Target, a transcriptional regulator protein from Rhizobiaceae (possibly a single domain): MKTDTKRAIGRSPAVSILSDREIRCLQLVAEGMRSDEAANALVLSREEVNQALVSAQEKLEASNLMHAVSLAMLIGVIDHTDPHQPK

Starting antibody Fv, numbered sequentially along each chain: VH: EVQLVESGGGLVKPGGSLRLSCAASGFTFSNKIMHWVRQTPEKRLEWVATITGRLGETYFPDSVKGRFTISRDNAKNSLYLQMNSLRAEDTAVYYCARLPSFIITLNSGSDGVWGQGTTVTVSS VL: DIVMTQTPLSLSVTPGQPASISCKSSQRLVDYSGKNLLNWYLQKPGQSPQLLIYYASNRLSGVPDRFSGSGSGTDFTLKISRVEAEDVGVYYCMQVLSDPVTFGGGTKVEIK

In silico complex, binder last:
């Protein structure tokens, strides 16, 4: 489903900032989840998770996914959690 | 050095069409979000179109939606704006731009480079 | 759309005197991390716009320290402590919080 019209606040964030989906995906990756685990946790397809992570990398101008996670932590949009990682 | 060079502007009658091009160099173009921004004769700046890098998703304000199309050719490092059903209020200088993201901790190396602009005049 | 209102529309300033430009947004520009997503640009005569200030108050590398940005939420200010001839041009604020990204109407700064 693609929506491209203007909307009230909270509908379509600027393409240059991270969406709620992108933040949630980055957070779960930062916690050590694989994309299929993140897909299950968010009730998304694996492809939707992968697309969100690609989009996040572009918005953060990151070289790779781990760089994107690091930048997201640095700016405070995701949290560093206990490194005792379940997995 | 990062460089964006627009071309394709000119004089066109209302209802006409025009295609703008932007040649990019000095950076990896294929994964960058790219924008068109126009400046009216009154010197107001208006966002016109956005296209994402790898996914190629496109975005437009209501003022041009349905009339303008943005596209890219990553193999040629080129960005395009197809403008149809042109109106007098579309008269502007059109800039190809990398707008700064909300993520500035990246040393602002993506400093929001703009091209020199290409002029579109829509007049009878 | 988030409306950005700049005042004044123009300033005529004696060299060496301060200048102050206001930008007000129709909605708060604070993101989920507490940052104000408001940028300031200068367009010098015959040039493309160039970024001066990001996140309301951070100077881009190479921008003189006579430029300062302040404000939060919906009210933002750009100040030039001592206007110089090279500061002439049109100043724009821009929000990047929400699509469409939008600009203020511009403030022309001239030397008198």
């Amino acid at each position: 489903m693609k929506t491209d019209t203007k909307r009230a606040i909270g509908r379509s964030p600027a393409v240059s900032i991270l969406s709620d989906r992108e933040i949630r995906c980055l957070q779960l990756v930062a916690e050590g989840m694989r994309s299929d685990e993140a897909a299950n946790a968010l009730v998304l397809s694996r492809e939707e998770v992968n697309q969100a992570l690609v989009s996040a990398q572009e918005k953060l101008e990151a070289s790779n996914l781990m760089h994107a996670v690091s930048l997201a932590m640095l700016i405070g949009v995701i949290d560093h959690t206990d490194p005792h990682q379940p997995k | 050095e990062v460089q964006l060079v627009e071309s394709g502007g000119g004089l066109v009658k209302p209802g006409g069409s025009l295609r703008l091009s932007c040649a990019a160099s000095g950076f990896t173009f294929s994964n960058k979000i790219m924008h068109w921004v126009r400046q009216t004769p009154e010197k107001r700046l208006e966002w016109v179109a956005t296209i994402t890098g790898r996914l190629g998703e496109t975005y437009f304000p209501d003022s041009v939606k349905g009339r303008f199309t943005i596209s890219r050719d990553n193999a040629k490092n080129s960005l395009y704006l197809q403008m149809n059903s042109l109106r007098a209020e579309d008269t502007a200088v059109y800039y190809c731009a990398r707008l700064p993201s909300f993520i500035i901790t990246l040393n602002s190396g993506s400093d929001g480079v703009w091209g020199q602009g290409t002029t579109v005049t829509v007049s009878s | 759309d988030i409306v950005m209102t700049q005042t004044p529309l123009s300033l005529s300033v004696t060299p060496g005197q301060p200048a102050s430009i206001s930008c007000k947004s129709s909605q708060r520009l604070v993101d989920y991390s507490g940052k104000n997503l408001l940028n300031w640009y200068l367009q010098k005569p015959g040039q493309s716009p160039q970024l001066l200030i990001y996140y309301a108050s951070n100077r881009l590398s190479g921008v003189p320290d006579r430029f300062s940005g302040s404000g939060s939420g919906t009210d933002f200010t750009l100040k030039i402590s001592r206007v110089e001839a090279e500061d002439v041009g049109v100043y724009y604020c821009m929000q990047v919080l929400s699509d469409p990204v939008t600009f203020g109407g511009g403030t022309k700064v001239e030397i008198k």

All structures and effects described here are computed predictions, and none has been checked by experiment.

## Variant 1: VL position 98

VL Ser98, in CDR-L3, only brushes target Ser12 and Ala14. What does VL Ser98 to Met do?

Prediction: Computed binding stays about level. Met rests against target Ser12, but this added contact seems to be worth little. The starting design remains the baseline.

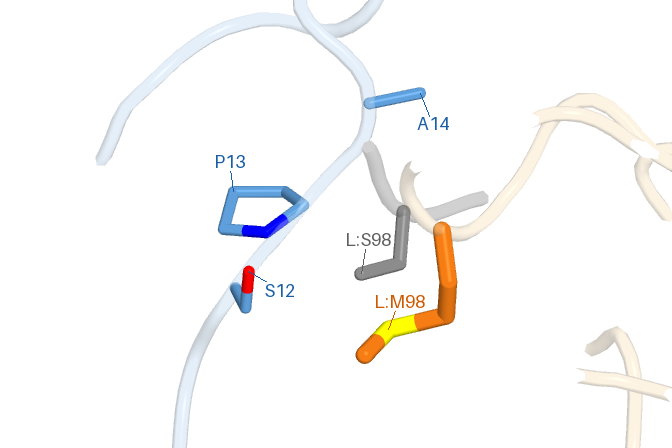
VL Ser98 to Met, with the old side chain in gray, the new one in orange, and target Ser12, Pro13 and Ala14 in blue. Here and below, any dashes link polar atoms that lie close in one sampled model; some don't hold up in repeat predictions, and the text doesn't count them.

## Variant 2: VL position 31

VL Asp31, in CDR-L1, has no lasting contact with the target. How does VL Asp31 to Tyr fare?

Prediction: The substitution is predicted to improve binding and enters the baseline. Tyr lies against target Ile17 and hydrogen-bonds to the Leu18 backbone. The pose shifts, adding hydrogen bonds from VH Asn31 and Ile33 to target Glu61 and from VH Thr52 to target Glu58. A large ring with a polar tip probably suits this hydrophobic patch better than a short, charged side chain.

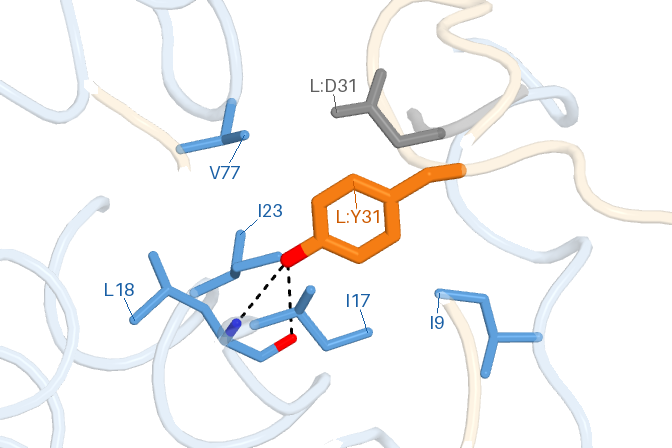
VL Asp31 to Tyr, with target Ile17, Leu18, Ile23 and Val77.

## Variant 3: VL position 31

VL Tyr31 now touches target Ile17 and the Leu18 backbone. What follows from VL Tyr31 to Ile?

Prediction: Computed binding goes down, so Tyr stays. In a shifted pose, Ile meets target Ile75 instead, and VL Ser33 and Lys35 lose hydrogen bonds to the target backbone. Hydrophobicity alone apparently cannot replace the reach and shape of Tyr.

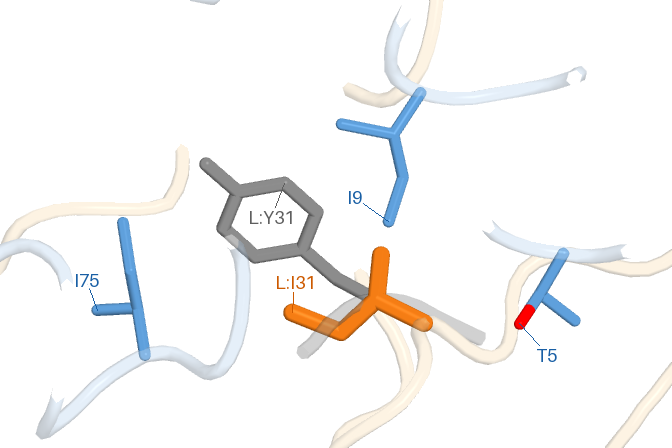
VL Tyr31 to Ile, with the old binder laid onto the new pose, beside target Thr5, Ile9 and Ile75.

## Variant 4: VH position 102 and VL position 98

VH Phe102, in CDR-H3, contacts target Ser16, Ile17, Leu18 and Ile75. VL Ser98 now touches target Arg11 and bonds to the Ser12 backbone. What happens with VH Phe102 to Ile plus VL Ser98 to Asp?

Prediction: The pair is predicted to be helpful, and both are carried forward. VH Ile102 sits against target Ile17, Leu18 and Leu60, and VH Leu106 picks up target Ile75. VL Asp98 only grazes target Ser12 and Ala14. The branched Ile may fit the hydrophobic cluster better, but neither substitution can be credited alone.

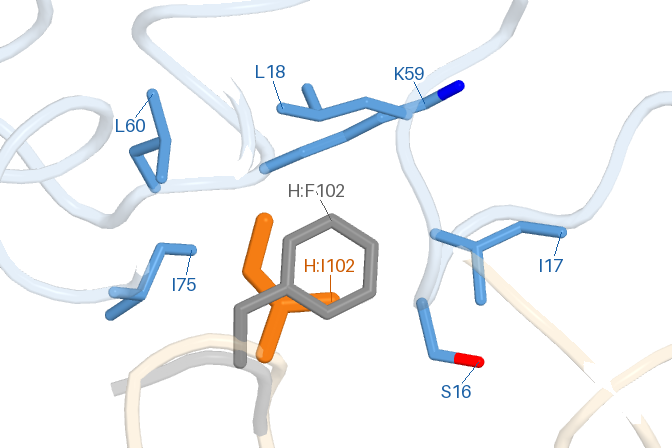
VH Phe102 to Ile, with target Ile17, Leu18, Leu60 and Ile75.

## Variant 5: VL position 31

VL Tyr31 still holds target Ile17 and the Leu18 backbone. How does another ring, VL Tyr31 to His, compare?

Prediction: His is predicted to impair binding and is not kept. It retains target Ile17 but loses the backbone bond, and VH Ile102 comes away from target Ile17, Leu18 and Leu60. The smaller, more polar ring may give this shared patch less support.

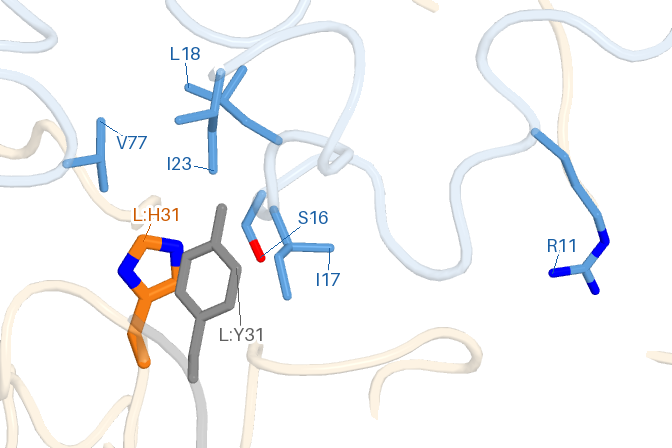
VL Tyr31 to His, with target Ile17, Leu18, Ile23 and Val77.

## Variant 6: VL position 97

VL Leu97, in CDR-L3, makes only glancing contact with target Ala14 and Ile17. What is the effect of VL Leu97 to Pro?

Prediction: Pro is predicted to be harmless, with no clear gain, and the baseline stands. Both Pro and VL Tyr32 settle against target Ile17, while VL Tyr31 loses its bond to the target Leu18 backbone. The added packing may offset that loss.

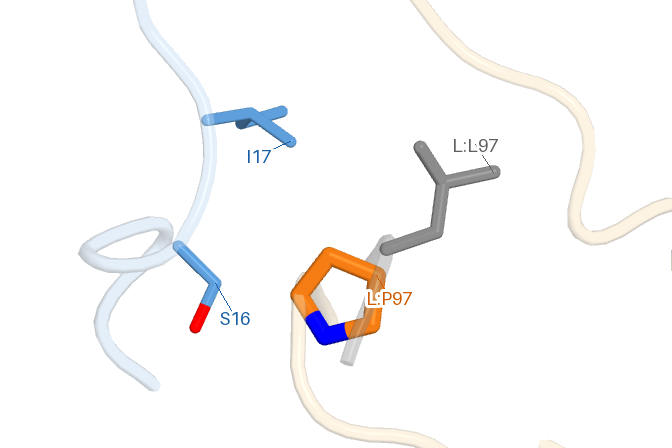
VL Leu97 to Pro, with target Ser16 and Ile17.

## Variant 7: VH position 32

VH Lys32, in CDR-H1, lies against target Glu61. What does VH Lys32 to Asn do?

Prediction: This substitution is predicted to be harmful, and Lys stays. Asn hardly reaches target Glu61, and VH Asn31 loses its hydrogen bond to that residue's backbone. A long, positive side chain is probably the better neighbor for the acid.

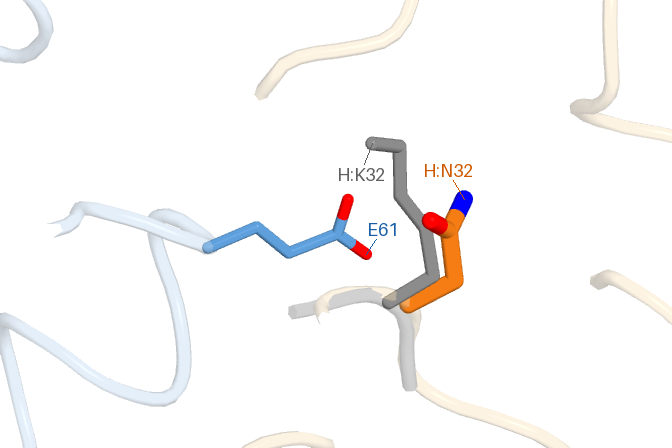
VH Lys32 to Asn, with target Glu61.

## Variant 8: VH positions 54 and 98

VH Arg54 (CDR-H2) and VH Arg98 (CDR-H3) form salt bridges with target Glu58 and Glu61, respectively. How does VH Arg54 to Lys fare together with VH Arg98 to His?

Prediction: Computed binding goes down, and both arginines remain. In a shifted pose, VH Lys54 keeps a backbone hydrogen bond to target Glu58, and VH His98 touches and hydrogen-bonds to target Glu61. Losing both salt bridges is the likely cost, though each substitution's share is unknown.

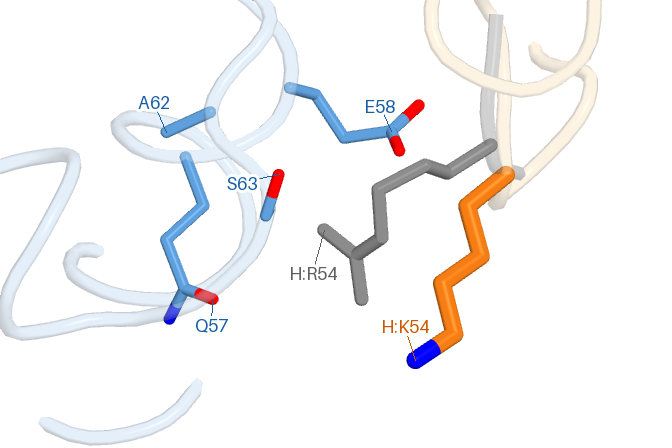
VH Arg54 to Lys, with target Gln57, Glu58, Ala62 and Ser63.

## Variant 9: VH position 33 and VL position 31

VH Ile33, in CDR-H1, contacts target Val15, Lys59 and Glu61, while VL Tyr31 holds target Ile17 and Leu18. What comes of VH Ile33 to Phe with VL Tyr31 to His?

Prediction: Computed binding is about unchanged, and neither is adopted. The pose shifts, Phe spreads over target Ala14, Val15, Ser16, Glu58 and Lys59, and His makes both of the contacts Tyr had. Since His alone is predicted to be harmful, Phe appears to compensate.

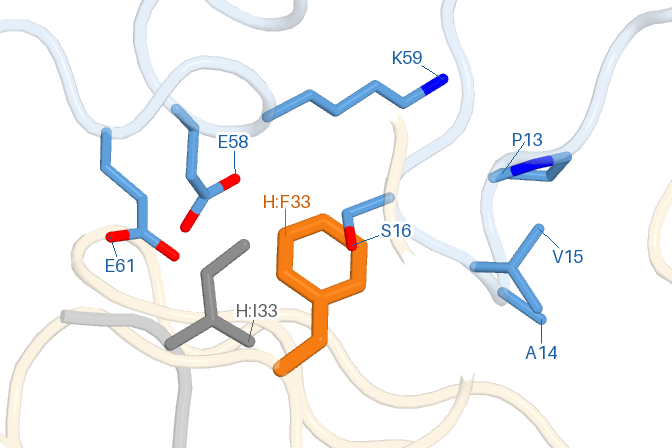
VH Ile33 to Phe, with target Ala14, Val15, Ser16, Glu58 and Lys59.

## Variant 10: VH position 55

VH Leu55, in CDR-H2, rests on target Val54 and Glu58, with a backbone hydrogen bond to the latter. What about VH Leu55 to Phe?

Prediction: Phe is predicted to impair binding, so Leu is retained. The ring touches target Val54 and Ser55 but leaves Glu58. As the pose moves, VH Asn31 and Ile33 lose their bonds to target Glu61, and VH Glu57 pairs with target Lys59 but nears the like-charged Glu22. The bulkier ring may force a poorer placement.

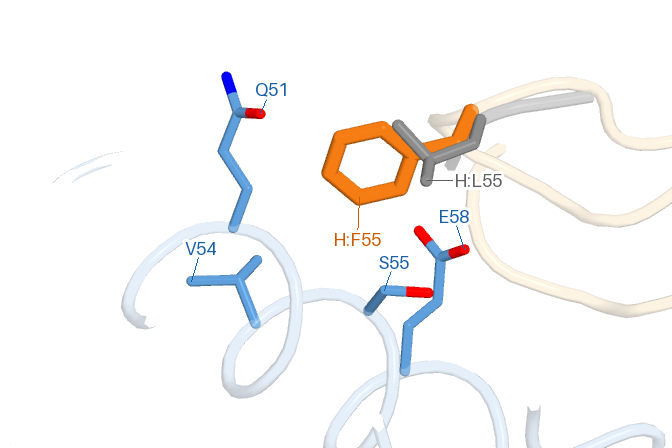
VH Leu55 to Phe, with the old binder laid onto the new pose, beside target Val54, Ser55 and Glu58.

## Variant 11: VL position 96

VL Val96, in CDR-L3, makes a backbone hydrogen bond to target Ser16. What does VL Val96 to Gln do?

Prediction: Computed binding goes up, making this the baseline. Gln hydrogen-bonds to the target Ala14 backbone, lies along Val15 and Ser16, and pairs backbone to backbone with Ser16. The shifted pose brings VH Ile33 onto target Pro13, and VH His35 and Trp47 onto target Ala14. The longer side chain and its amide probably help seat this target loop between VH and VL.

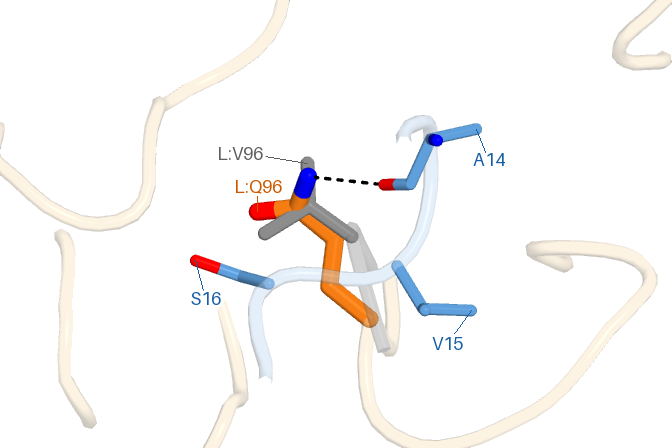
VL Val96 to Gln, with target Ala14, Val15 and Ser16.

## Variant 12: VL positions 96 and 101

VL Gln96 engages target Ala14 through Ser16, and VL Val101, also in CDR-L3, touches target Ala14 and Val15. What follows from VL Gln96 to Val plus VL Val101 to Thr?

Prediction: Together they are predicted to be harmful, and the baseline holds. VL Val96 only skims the target loop, VL Thr101 has no stable contact, and the recent VH contacts with target Pro13 and Ala14 disappear. Losing Gln could explain this, so the effect of Thr is unclear.

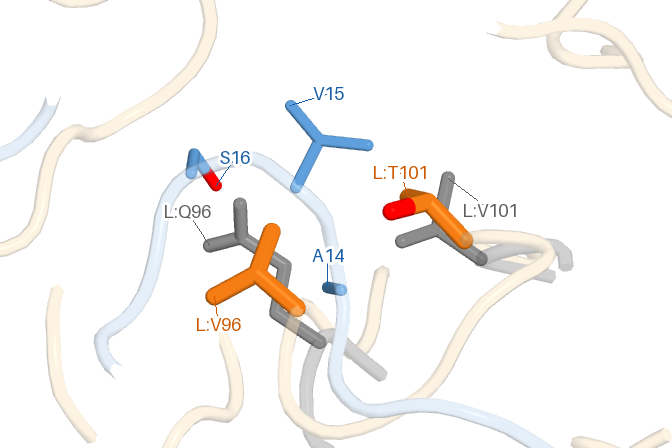
VL Gln96 to Val and VL Val101 to Thr, with target Ala14, Val15 and Ser16.

## Variant 13: VH position 101

VH Ser101, in CDR-H3, lightly touches target Ser16 and Glu61. How does VH Ser101 to Phe fare?

Prediction: Computed binding goes down sharply, and Ser stays. Phe meets target Ser16 and Ile17, but the pose changes, and VH Ile33, His35 and Trp47 lose their hold on target Pro13 and Ala14. There is probably too little room for a ring without displacing the target loop.

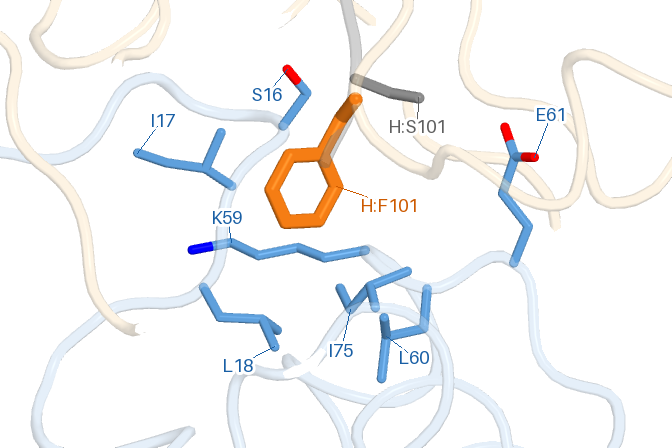
VH Ser101 to Phe, with target Ser16, Ile17, Leu60 and Glu61.

## Variant 14: VL position 31

VL Tyr31 continues to contact target Ile17 and the Leu18 backbone. What is the effect of VL Tyr31 to Leu?

Prediction: Leu is predicted to impair binding and is set aside. It touches target Ile17, but its side chain cannot hydrogen-bond, and the altered pose loses VH contacts with target Pro13 and Ala14. The advantage of Tyr seems to lie in its large ring and hydroxyl together.

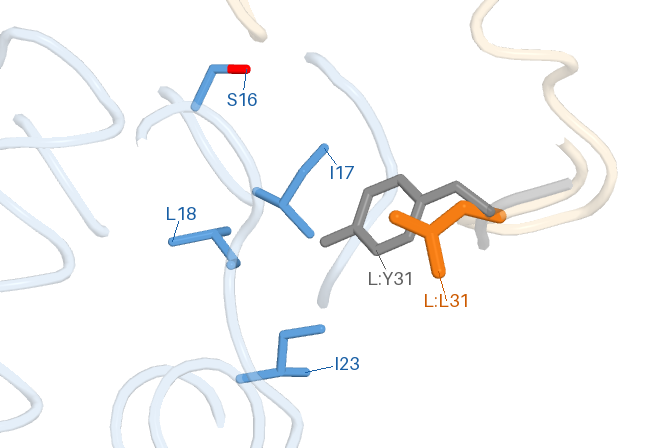
VL Tyr31 to Leu, with target Ser16, Ile17, Leu18 and Ile23.

## Variant 15: VL position 32

VL Tyr32, in CDR-L1, leans on target Val77. What happens with VL Tyr32 to Phe?

Prediction: Removing the hydroxyl is predicted to be harmless, though the baseline keeps Tyr. Phe makes no persistent contact, which suggests that the contact with target Val77 contributes little.

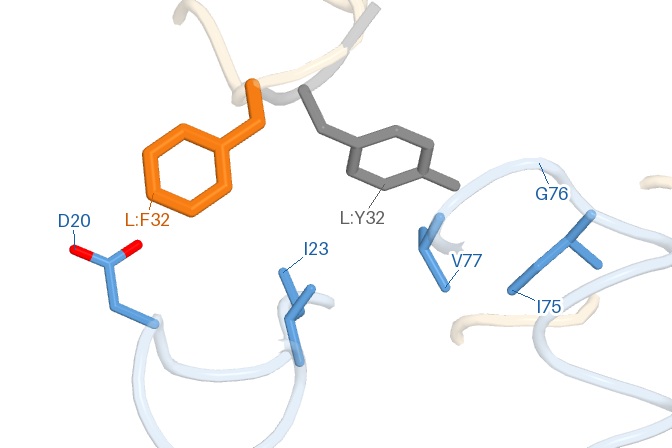
VL Tyr32 to Phe, with target Asp20, Ile23 and Val77.

## Variant 16: VH position 103

VH Ile103, in CDR-H3, sits against Leu71 and Ile75 on a target helix. What does VH Ile103 to Tyr do?

Prediction: Computed binding holds roughly steady, and Ile remains. Tyr instead contacts target Leu60 and Glu61, hydrogen-bonding to the latter. One set of contacts seems to replace another of similar value.

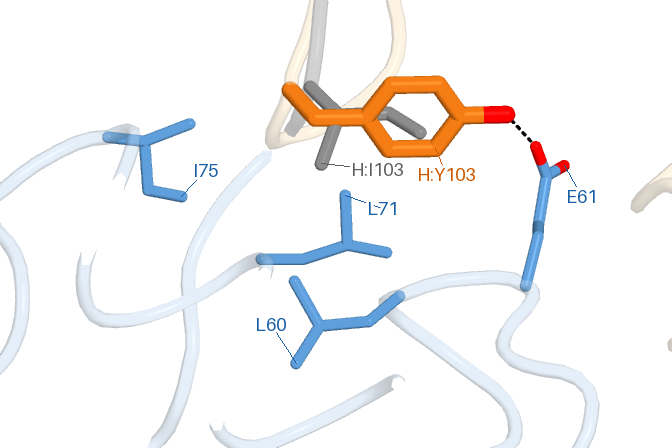
VH Ile103 to Tyr, with target Leu60, Glu61, Leu71 and Ile75.

## Variant 17: VL position 96

VL Gln96 lies along target Val15 and bonds to the backbone of target Ala14 and Ser16. How does VL Gln96 to Ile compare?

Prediction: Ile is predicted to be harmful, so Gln stays. It only grazes target Ala14, Ser16 and Ile17, and the pose shifts, trading VH contacts with target Pro13 and Ala14 for ones with Val15. Like Val, Ile is branched and lacks an amide, which probably keeps it from securing the loop backbone.

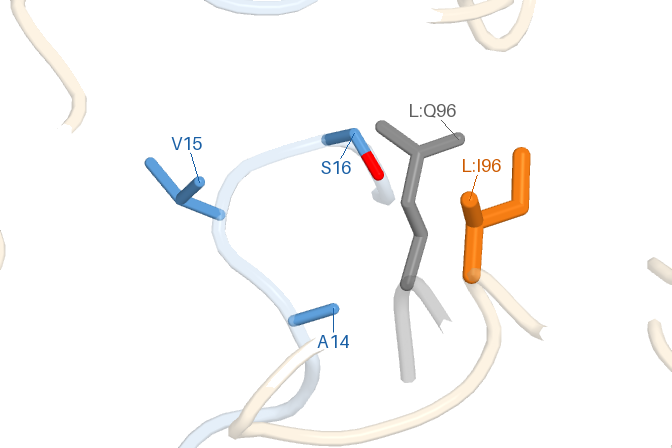
VL Gln96 to Ile, with target Ala14, Val15 and Ser16.

## Which design ranks highest?

Variant 11 is the best overall, with predicted binding far better than the start. It carries VH Phe102 to Ile, VL Asp31 to Tyr, VL Val96 to Gln and VL Ser98 to Asp.

Final sequence: VH: EVQLVESGGGLVKPGGSLRLSCAASGFTFSNKIMHWVRQTPEKRLEWVATITGRLGETYFPDSVKGRFTISRDNAKNSLYLQMNSLRAEDTAVYYCARLPSIIITLNSGSDGVWGQGTTVTVSS VL: DIVMTQTPLSLSVTPGQPASISCKSSQRLVYYSGKNLLNWYLQKPGQSPQLLIYYASNRLSGVPDRFSGSGSGTDFTLKISRVEAEDVGVYYCMQQLDDPVTFGGGTKVEIK

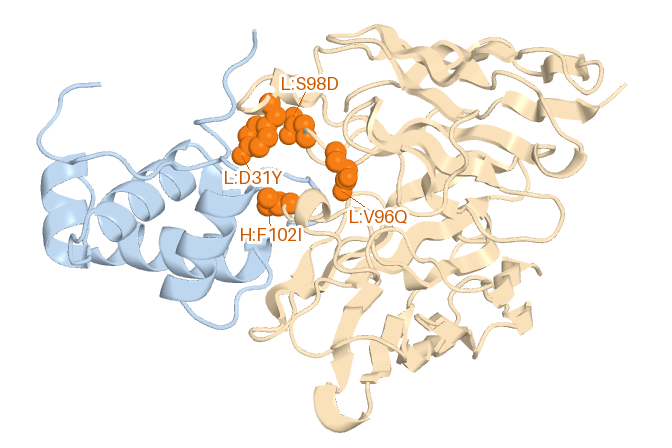
The final complex, with the target in pale blue, the binder in pale orange, and side chains that differ from the start as orange spheres.

## What does this target want from a binder?

The predictions favor side chains that both pack against the target loop from Ala14 to Leu18 and hydrogen-bond to its backbone. VL Tyr31 and VL Gln96 are the clearest cases, each supported by single substitutions. Nearby, aliphatic VH Ile102, Ile103 and Leu106 cover the hydrophobic surface around target Ile17, Leu60 and Ile75, with Tyr also tolerated at VH 103.

Around target Glu58 and Glu61, the predictions favor keeping the long, basic VH Lys32 and the pair of VH Arg54 and Arg98. VL Asp98 forms a salt bridge with target Arg11 in the final model, though its separate value is unknown.

They disfavor Asp, Ile or Leu at VL 31, His there as a lone substitution, and Val or Ile at VL 96. Phe is best avoided at VH 55 and above all at VH 101, where its new contacts appear to come at the expense of the wider interface.